The target is a molybdopterin oxidoreductase from Bacteroidota, or possibly just one domain of it. The site is a helical surface where exposed methionine and tryptophan side chains lie among polar and charged ones, and the binder is a 65-residue miniprotein with three helices. Every structure and every effect on binding here comes from computation, not experiment.

Target sequence: MHIGHYIELVHKGHQDLAEALRKVALHHVVEPDIVANCTMLATWSDQLVLDLQPFVDYYGEEKDREPDRMKSILFVKPRTGGMGLLRDLHDLWLMSNEAELCCLVLKMAAMGLGDEALLSACNTMEKQTKRQTAWLLTRIKSAAPQTLIAAE

Starting binder: GKTRKILREIFESFLGMLPDDDAEDADEVFDEFVDNVRHQFMEDGSEEDKEAFEEVVEEFRDKIQ

Backbone model:
Amino acid sequence: MHIGHYIELVHKGHQDLAEALRKVALHHVVEPDIVANCTMLATWSDQLVLDLQPFVDYYGEEKDREPDRMKSILFVKPRTGGMGLLRDLHDLWLMSNEAELCCLVLKMAAMGLGDEALLSACNTMEKQTKRQTAWLLTRIKSAAPQTLIAAE
Amino acid sequence: GKTRKILREIFESFLGMLPDDDAEDADEVFDEFVDNVRHQFMEDGSEEDKEAFEEVVEEFRDKIQ
Repeated sequence: MHIGHYIELVHKGHQDLAEALRKVALHHVVEPDIVANCTMLATWSDQLVLDLQPFVDYYGEEKDREPDRMKSILFVKPRTGGMGLLRDLHDLWLMSNEAELCCLVLKMAAMGLGDEALLSACNTMEKQTKRQTAWLLTRIKSAAPQTLIAAE
Repeated sequence: GKTRKILREIFESFLGMLPDDDAEDADEVFDEFVDNVRHQFMEDGSEEDKEAFEEVVEEFRDKIQ
């Protein structure tokens, strides 16, 4: 079964998203809402990583090869200023959106398997990931006029 | 003063994250956010800062009704 590939993909995706959210919070300390909200979103991803671990252990221990990992080369260097923040939010939104899509794929597979525990975990993950994506999009909307029109 | 202004900015930004179709879920998310901000920003704050924090929390709790 290839479901282990997507479980590991989503598991790693939320590990990477939590790390990225914390890096963005650290890089933009003069934006107190970024610090507070990115930290909270990171804790949501941390919890989802913990929630997924039993399924990684169960399905990831099959004969399957190591799954393709989402490659993350983002946030290696700190970005600063309003343009830096907008680019960081853009990249975080892309990461969260990919995680949301992977969760949907996994949810459909869980339904097909009839694995009620995995389906329940996917439903929780879908709800939280949608909140992460929605806040990032909302914050991008608020940041864009100031960044792209103002001369800073 | 300045503490209240910063806290209001934090909570105003957070409101965009709340679901508007599930009031019980919104309360749970709000309470979790309050706990995170308290842990992250208020543990080392003065009693005055902590009182201001709780006042802002109640103000925004009323907004999510």

At the start, the binder's first helix lays Ile6 and Ile10 against target Pro32, hydrogen-bonds through Ser13 to target Asp33 and Trp135, and sets Met17 among target Asn37, Leu41, Trp44 and Trp135. The second helix runs from Asp25, paired with target Lys127 and Arg131, past target Trp44 and Met40, to Phe41, which rests on target Val35 and Ala36. Each candidate is built from, and compared with, the best design so far, which I call the reference.

The E59K variant of the binder gains a great deal of predicted affinity. Position 59 is on the third helix, and neither glutamate nor lysine holds any lasting contact with the target, so the contacts do not explain the gain. Reversing the charge might help the fold or the long-range electrostatics. This candidate becomes the reference.

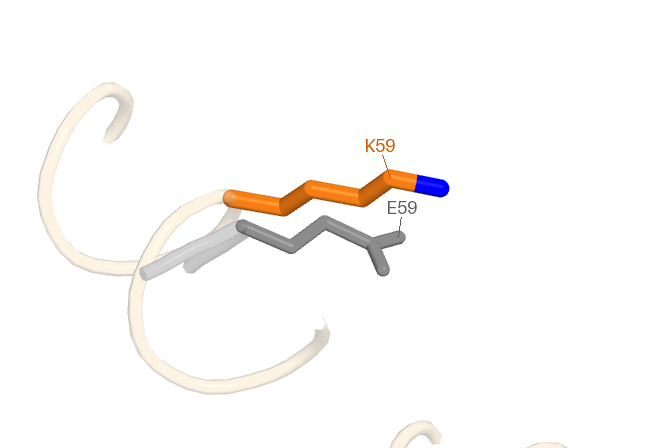
Binder mutation E59K, with no target residue near enough to draw; close-ups show the old side chain in gray, the new one in orange and target residues in blue. In every panel, a dashed line is a polar contact in that particular model; a bond that most other predictions lack is treated as absent in the text.

For the binder carrying V29I and E32H, both on the second helix, the modelled association is strongly disfavored relative to the reference. Ile29 stays on target Trp44 and also reaches Arg131. His32 hydrogen-bonds to target Thr43 and Trp44, but gives up the glutamate's packing against target Met40. Elsewhere, binder Phe14 picks up that methionine, while binder Ile10 leaves target Asp33. The lost packing at position 32 may matter, but the two mutations cannot be separated here.

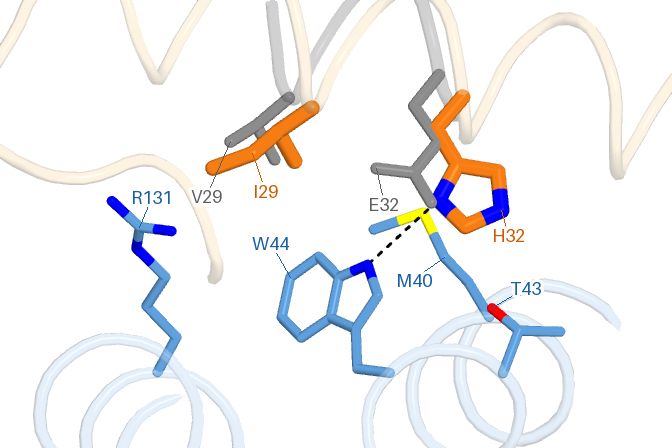
Binder mutations E32H and V29I, with target Met40, Thr43, Trp44 and Arg131.

V37L appears highly detrimental to predicted binding. On the second helix, valine and leucine alike only graze target Ala36, so the interface offers no explanation. Perhaps the longer side chain fits poorly within the binder's own bundle. Val37 stays.

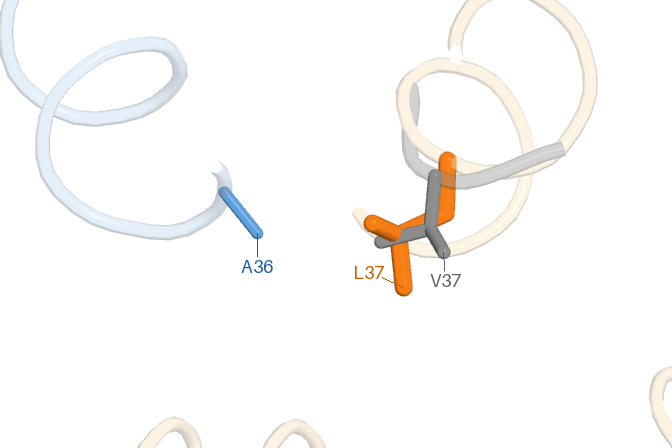
Binder mutation V37L beside target Ala36.

The N36H and Q40M variant is predicted to gain affinity. Binder Asn36 only brushes target Met40, whereas histidine lies against target Thr39 and Met40, hydrogen-bonding to Thr39 and to the backbone of target Ala36 and Met40. One turn along the second helix, the binder's new methionine extends the glutamine's contact with target Thr39 to Val35 and Ala36. Binder Val29 also gains target Arg131, while binder Ile10 loses target Asp33. A polar ring and a flexible nonpolar chain plausibly suit this stretch of small side chains and accessible backbone, though the credit belongs to the pair. Both go into the reference.

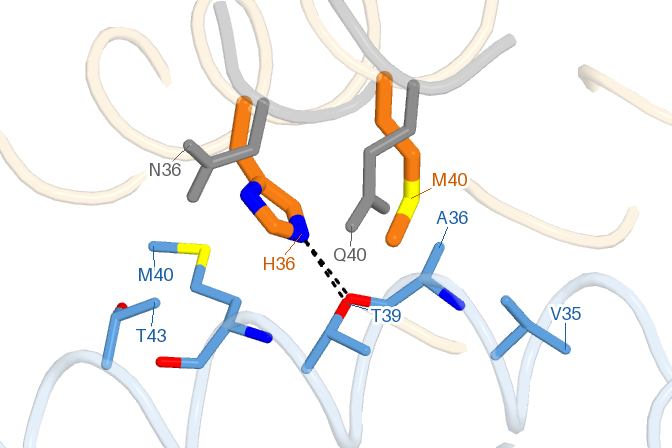
Binder mutations N36H and Q40M, with target Val35, Ala36, Thr39, Met40 and Thr43.

With M17R and M40L, the computed association is much less favorable than for the reference. Arg17 keeps target Trp135 but abandons Asn37, Leu41 and Trp44, turning toward target Thr138 and Arg139. It finds a hydrogen bond to target Ser142, at the price of bringing two positive charges together. Binder Leu40 holds target Val35 and Ala36 but loses Thr39, and a hydrogen bond from binder Ser13 to target Trp135 also goes. I suspect that vacating the hydrophobic patch is costly, although the leucine may contribute. Neither mutation is kept.

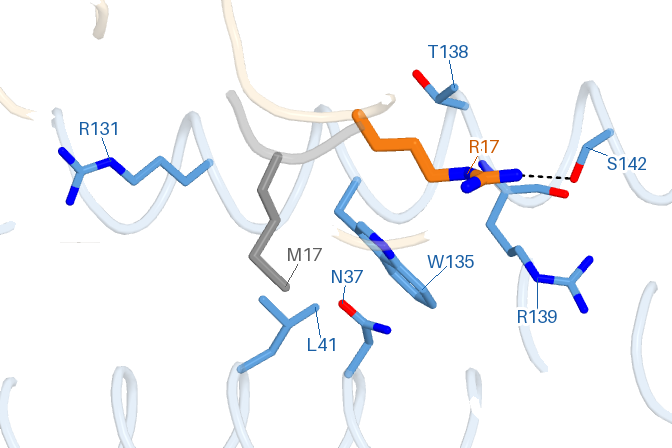
Binder mutation M17R, with target residues including Asn37, Leu41, Trp135, Thr138, Arg139 and Ser142.

Together, F14A and M17L on the first helix appear detrimental to modelled binding. Binder Phe14 is only marginally in contact with target Asn37 and Trp135, so alanine removes little from the interface. Leu17 retains target Leu41, Trp44 and Trp135 but misses Asn37, and binder Val29 comes off target Arg131. Leucine preserves the hydrophobic character but may lack the reach of an unbranched methionine. The reference stands.

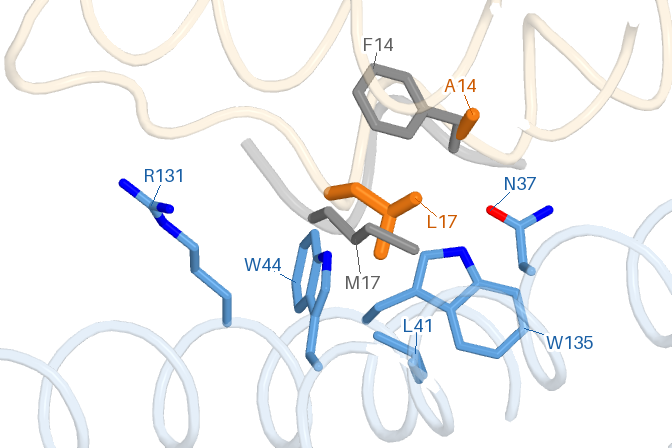
Binder mutations M17L and F14A, with target Asn37, Leu41, Trp44, Arg131 and Trp135.

The E9Q and L18V variant loses predicted affinity. On the first helix, Gln9 turns a glancing approach to target Pro32 and Asp33 into real packing, with a hydrogen bond to Asp33, as one might expect when an amide replaces an acid beside another acid. Position 18, in the following loop, makes no persistent target contact either way. Nearby, binder Asp22 gains a salt bridge to target Arg131, but binder Met17 loses target Trp44. That loss may outweigh the new polar contacts, and both mutations are dropped.

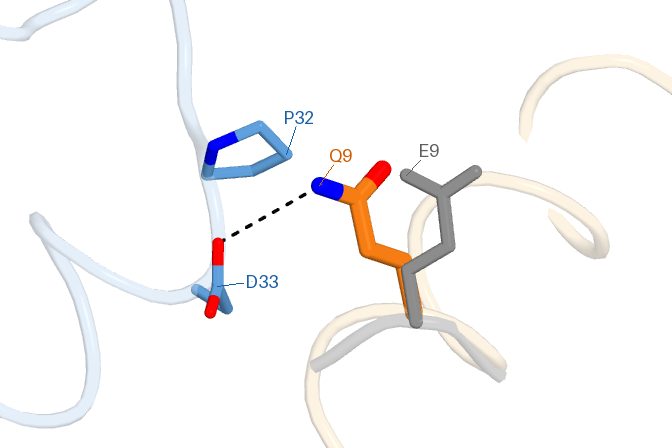
Binder mutation E9Q, with target Pro32 and Asp33.

For the binder carrying E9Q, D25E and E51K, association is predicted to be disfavored relative to the reference. Gln9 again meets target Pro32 and hydrogen-bonds to Asp33. Glu25 preserves the salt bridges to target Lys127 and Arg131 and adds packing against both, while Lys51 on the third helix, like the glutamate before it, does not engage the target. The contacts look richer, if anything, and do not account for the decline. None of the three is retained.

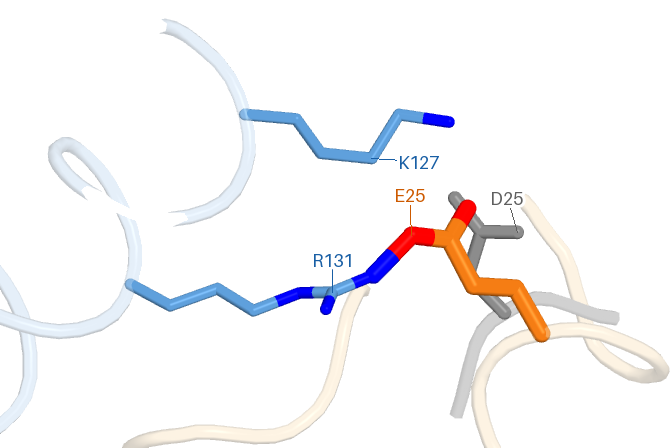
Binder mutation D25E, with target Lys127 and Arg131.

F33V appears severely detrimental to computed binding. From the middle of the second helix, phenylalanine spans target Ala36, Asn37 and Met40, while valine reaches only the methionine. Binder Ile10, Ser13 and Phe14 pick up contacts with target Ala36 or Asn37, but binder His36 loses its hydrogen bond to target Thr39. Here the cost belongs to a single mutation. A short, β-branched residue probably fills this central space poorly and may also suit the helix less well, and Phe33 stays.

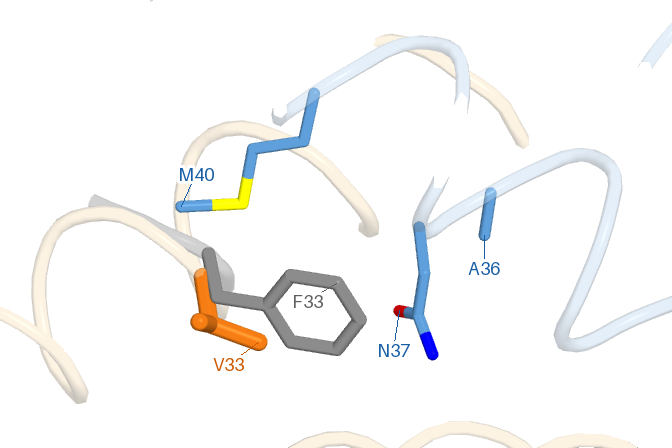
Binder mutation F33V, with target Ala36, Asn37 and Met40.

The M17L and D25E variant suffers a large loss of predicted affinity. Leu17 again keeps target Leu41 and both tryptophans while missing Asn37, this time also touching target Arg131. Glu25 maintains both salt bridges, and binder Val29 loses its hold on target Arg131. Both leucine candidates thus shed the same contacts, which casts suspicion on M17L, although it is not tested alone. The reference is unchanged.

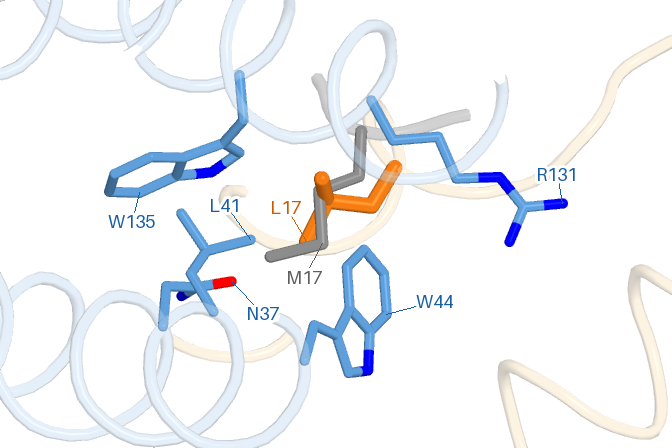
Binder mutation M17L, with target Asn37, Leu41, Trp44, Arg131 and Trp135.

With I6F, V29Q and F33M, the modelled association is far less favorable than for the reference. Phe6 sits on target Pro32 as isoleucine does, with no new partner for its extra bulk. Gln29 keeps target Arg131 but leaves Trp44, and Met33 gives up target Ala36. Binder Ile10 and Phe14 gain some packing, yet binder Met17 loses target Asn37 and Leu41, and binder Asp25 loses target Lys127. A polar residue at 29 may unsettle the hydrophobic cluster, but any of the three could be responsible, and none is kept.

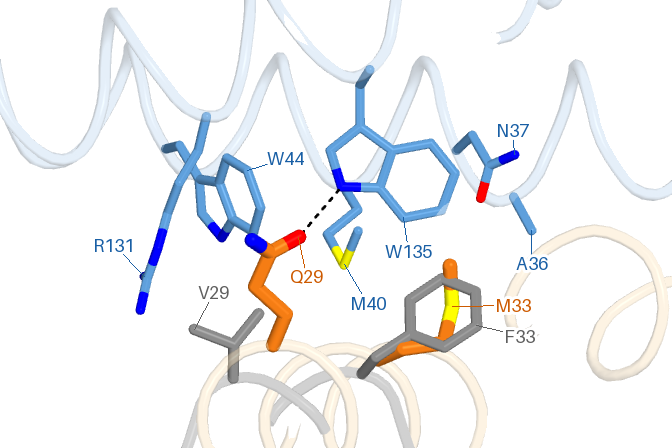
Binder mutations F33M and V29Q, with target Ala36, Asn37, Met40, Trp44, Arg131 and Trp135.

The combination of E9D, I10F and H36F appears very damaging to predicted binding. The binder cannot be placed reliably on the target, so there are no new contacts to interpret. On chemical grounds, Phe36 cannot make the side-chain hydrogen bonds of histidine, and Phe10 puts a larger group where isoleucine meets target Pro32. These are only possible causes, and the reference stands.

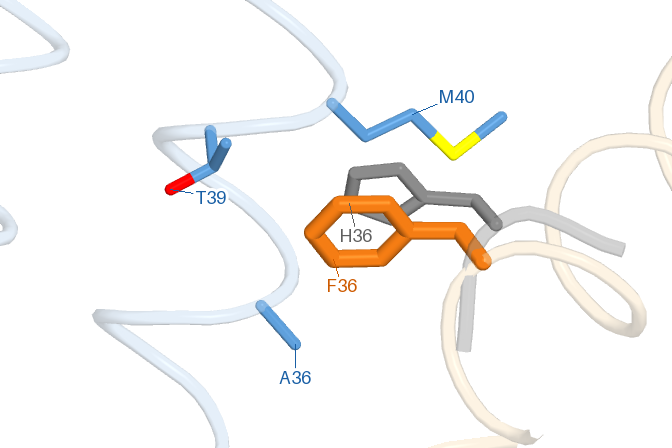
Binder mutation H36F, with target Ala36, Thr39 and Met40.

The E32R, F33H and H36F variant is expected to lose affinity heavily. Again no dependable bound arrangement emerges. In the reference, these three second-helix residues all lie against target Met40, and the mutations reverse a charge, make a nonpolar ring polar and strip another ring of its hydrogen-bonding groups. H36F is common to this candidate and the previous one, which is suggestive but does not isolate it. All three are discarded.

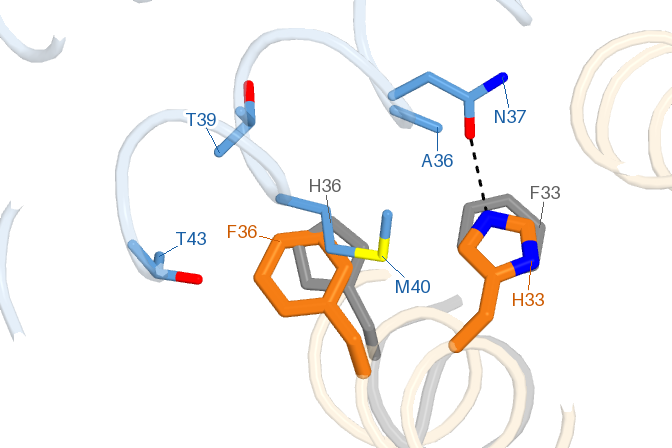
Binder mutations H36F and F33H, with target Ala36, Asn37, Thr39, Met40 and Thr43.

For the binder carrying F14A, D25E and V29I, the computed association is favored over the reference. The side chains reveal little: Ala14 remains at the fringe of target Asn37 and Trp135, Ile29 keeps valine's partners, target Trp44 and Arg131, and Glu25 only skims target Lys127 and Arg131, without the salt bridges. What is new is a pair of backbone hydrogen bonds linking binder Met17 and Leu18 to target Arg131, so the end of the first helix may settle differently. Each mutation has appeared in a losing candidate, which suggests that its effect depends on its companions. All three enter the reference.

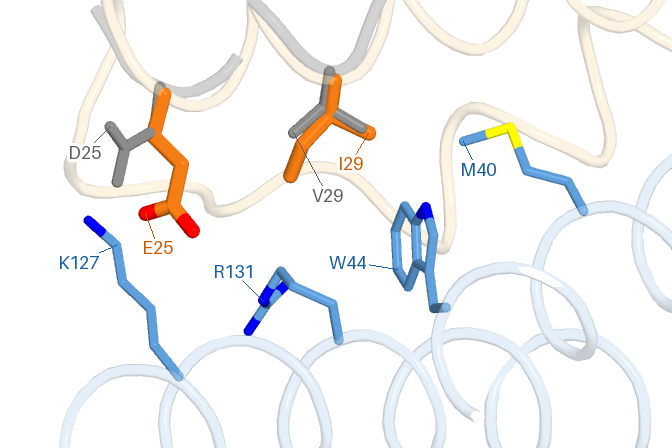
Binder mutations V29I and D25E, with target Met40, Trp44, Lys127 and Arg131.

Taken together, L18N, E32D and F41W appear strongly detrimental to modelled binding. The complex is too uncertain for its contacts to be read. The shorter Asp32 might fail to reach target Trp44, Trp41 might crowd target Ala36, and Asn18 might disturb the loop beside target Arg131, but all of this is conjecture. None is carried forward.

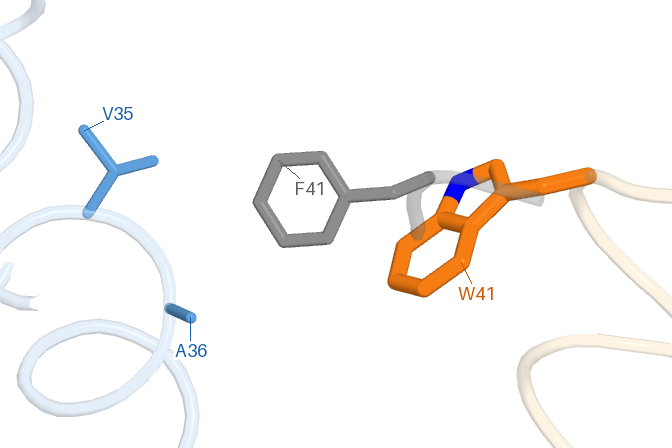
Binder mutation F41W, laid onto the reference's pose, with target Val35 and Ala36.

The E9R and F33M variant roughly keeps its predicted affinity. Where glutamate hardly engages, Arg9 forms salt bridges with target Glu31 and Asp33 and rests on Pro32, though it also approaches the like charge of target Arg139. Met33 holds only target Met40, and binder His36 loses its hydrogen bonds to target Thr39 and Met40, while binder Ile10 and Ser13 gain hydrogen bonds to target Asn37. Better charge pairing may be offsetting a loss at the center, though neither effect is isolated. The reference stays.

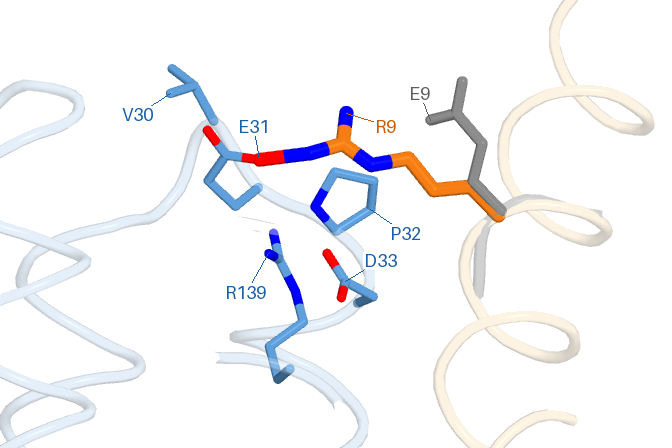
Binder mutation E9R, with target Val30, Glu31, Pro32, Asp33 and Arg139.

The best design overall carries F14A, D25E, V29I, N36H, Q40M and E59K. It is predicted to bind far better than the starting binder, and its interface is modelled with confidence.

Final binder: GKTRKILREIFESALGMLPDDDAEEADEIFDEFVDHVRHMFMEDGSEEDKEAFEEVVEKFRDKIQ

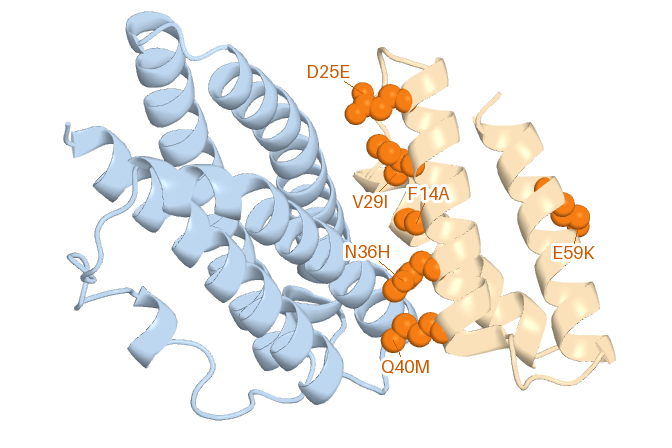
The whole final complex, with the target in pale blue, the binder in pale orange and the side chains that differ from the start as orange spheres.

Against this target, the predictions favor a hydrophobic center edged by hydrogen bonds. On the binder's first helix, that means isoleucines at 6 and 10 over target Pro32, a small hydrogen-bonding serine at 13 for target Asp33 and Trp135, and a long, flexible methionine at 17 among target Asn37, Leu41, Trp44 and Trp135, with the adjoining backbone bonded to target Trp135 and Arg131. On the second helix, they favor an aliphatic residue at 29 and glutamate at 32 against target Trp44, phenylalanine at 33 across target Ala36, Asn37 and Met40, and histidine at 36 bonded to target Thr39 and the nearby backbone. Nonpolar binder residues at 40 and 41 complete the face over target Thr39 and Ala36. Lys59 and Val37 are preferred too, despite little or no target contact.

The clearest things to avoid in the binder are valine at 33 and leucine at 37. Replacing Met17, Glu32 or His36 is also disfavored in every combination tried, though none of those changes is tested alone. Extra polar contacts at the rim do not reliably improve predicted binding, and Ala14, Glu25 and Ile29 are favored only as a set.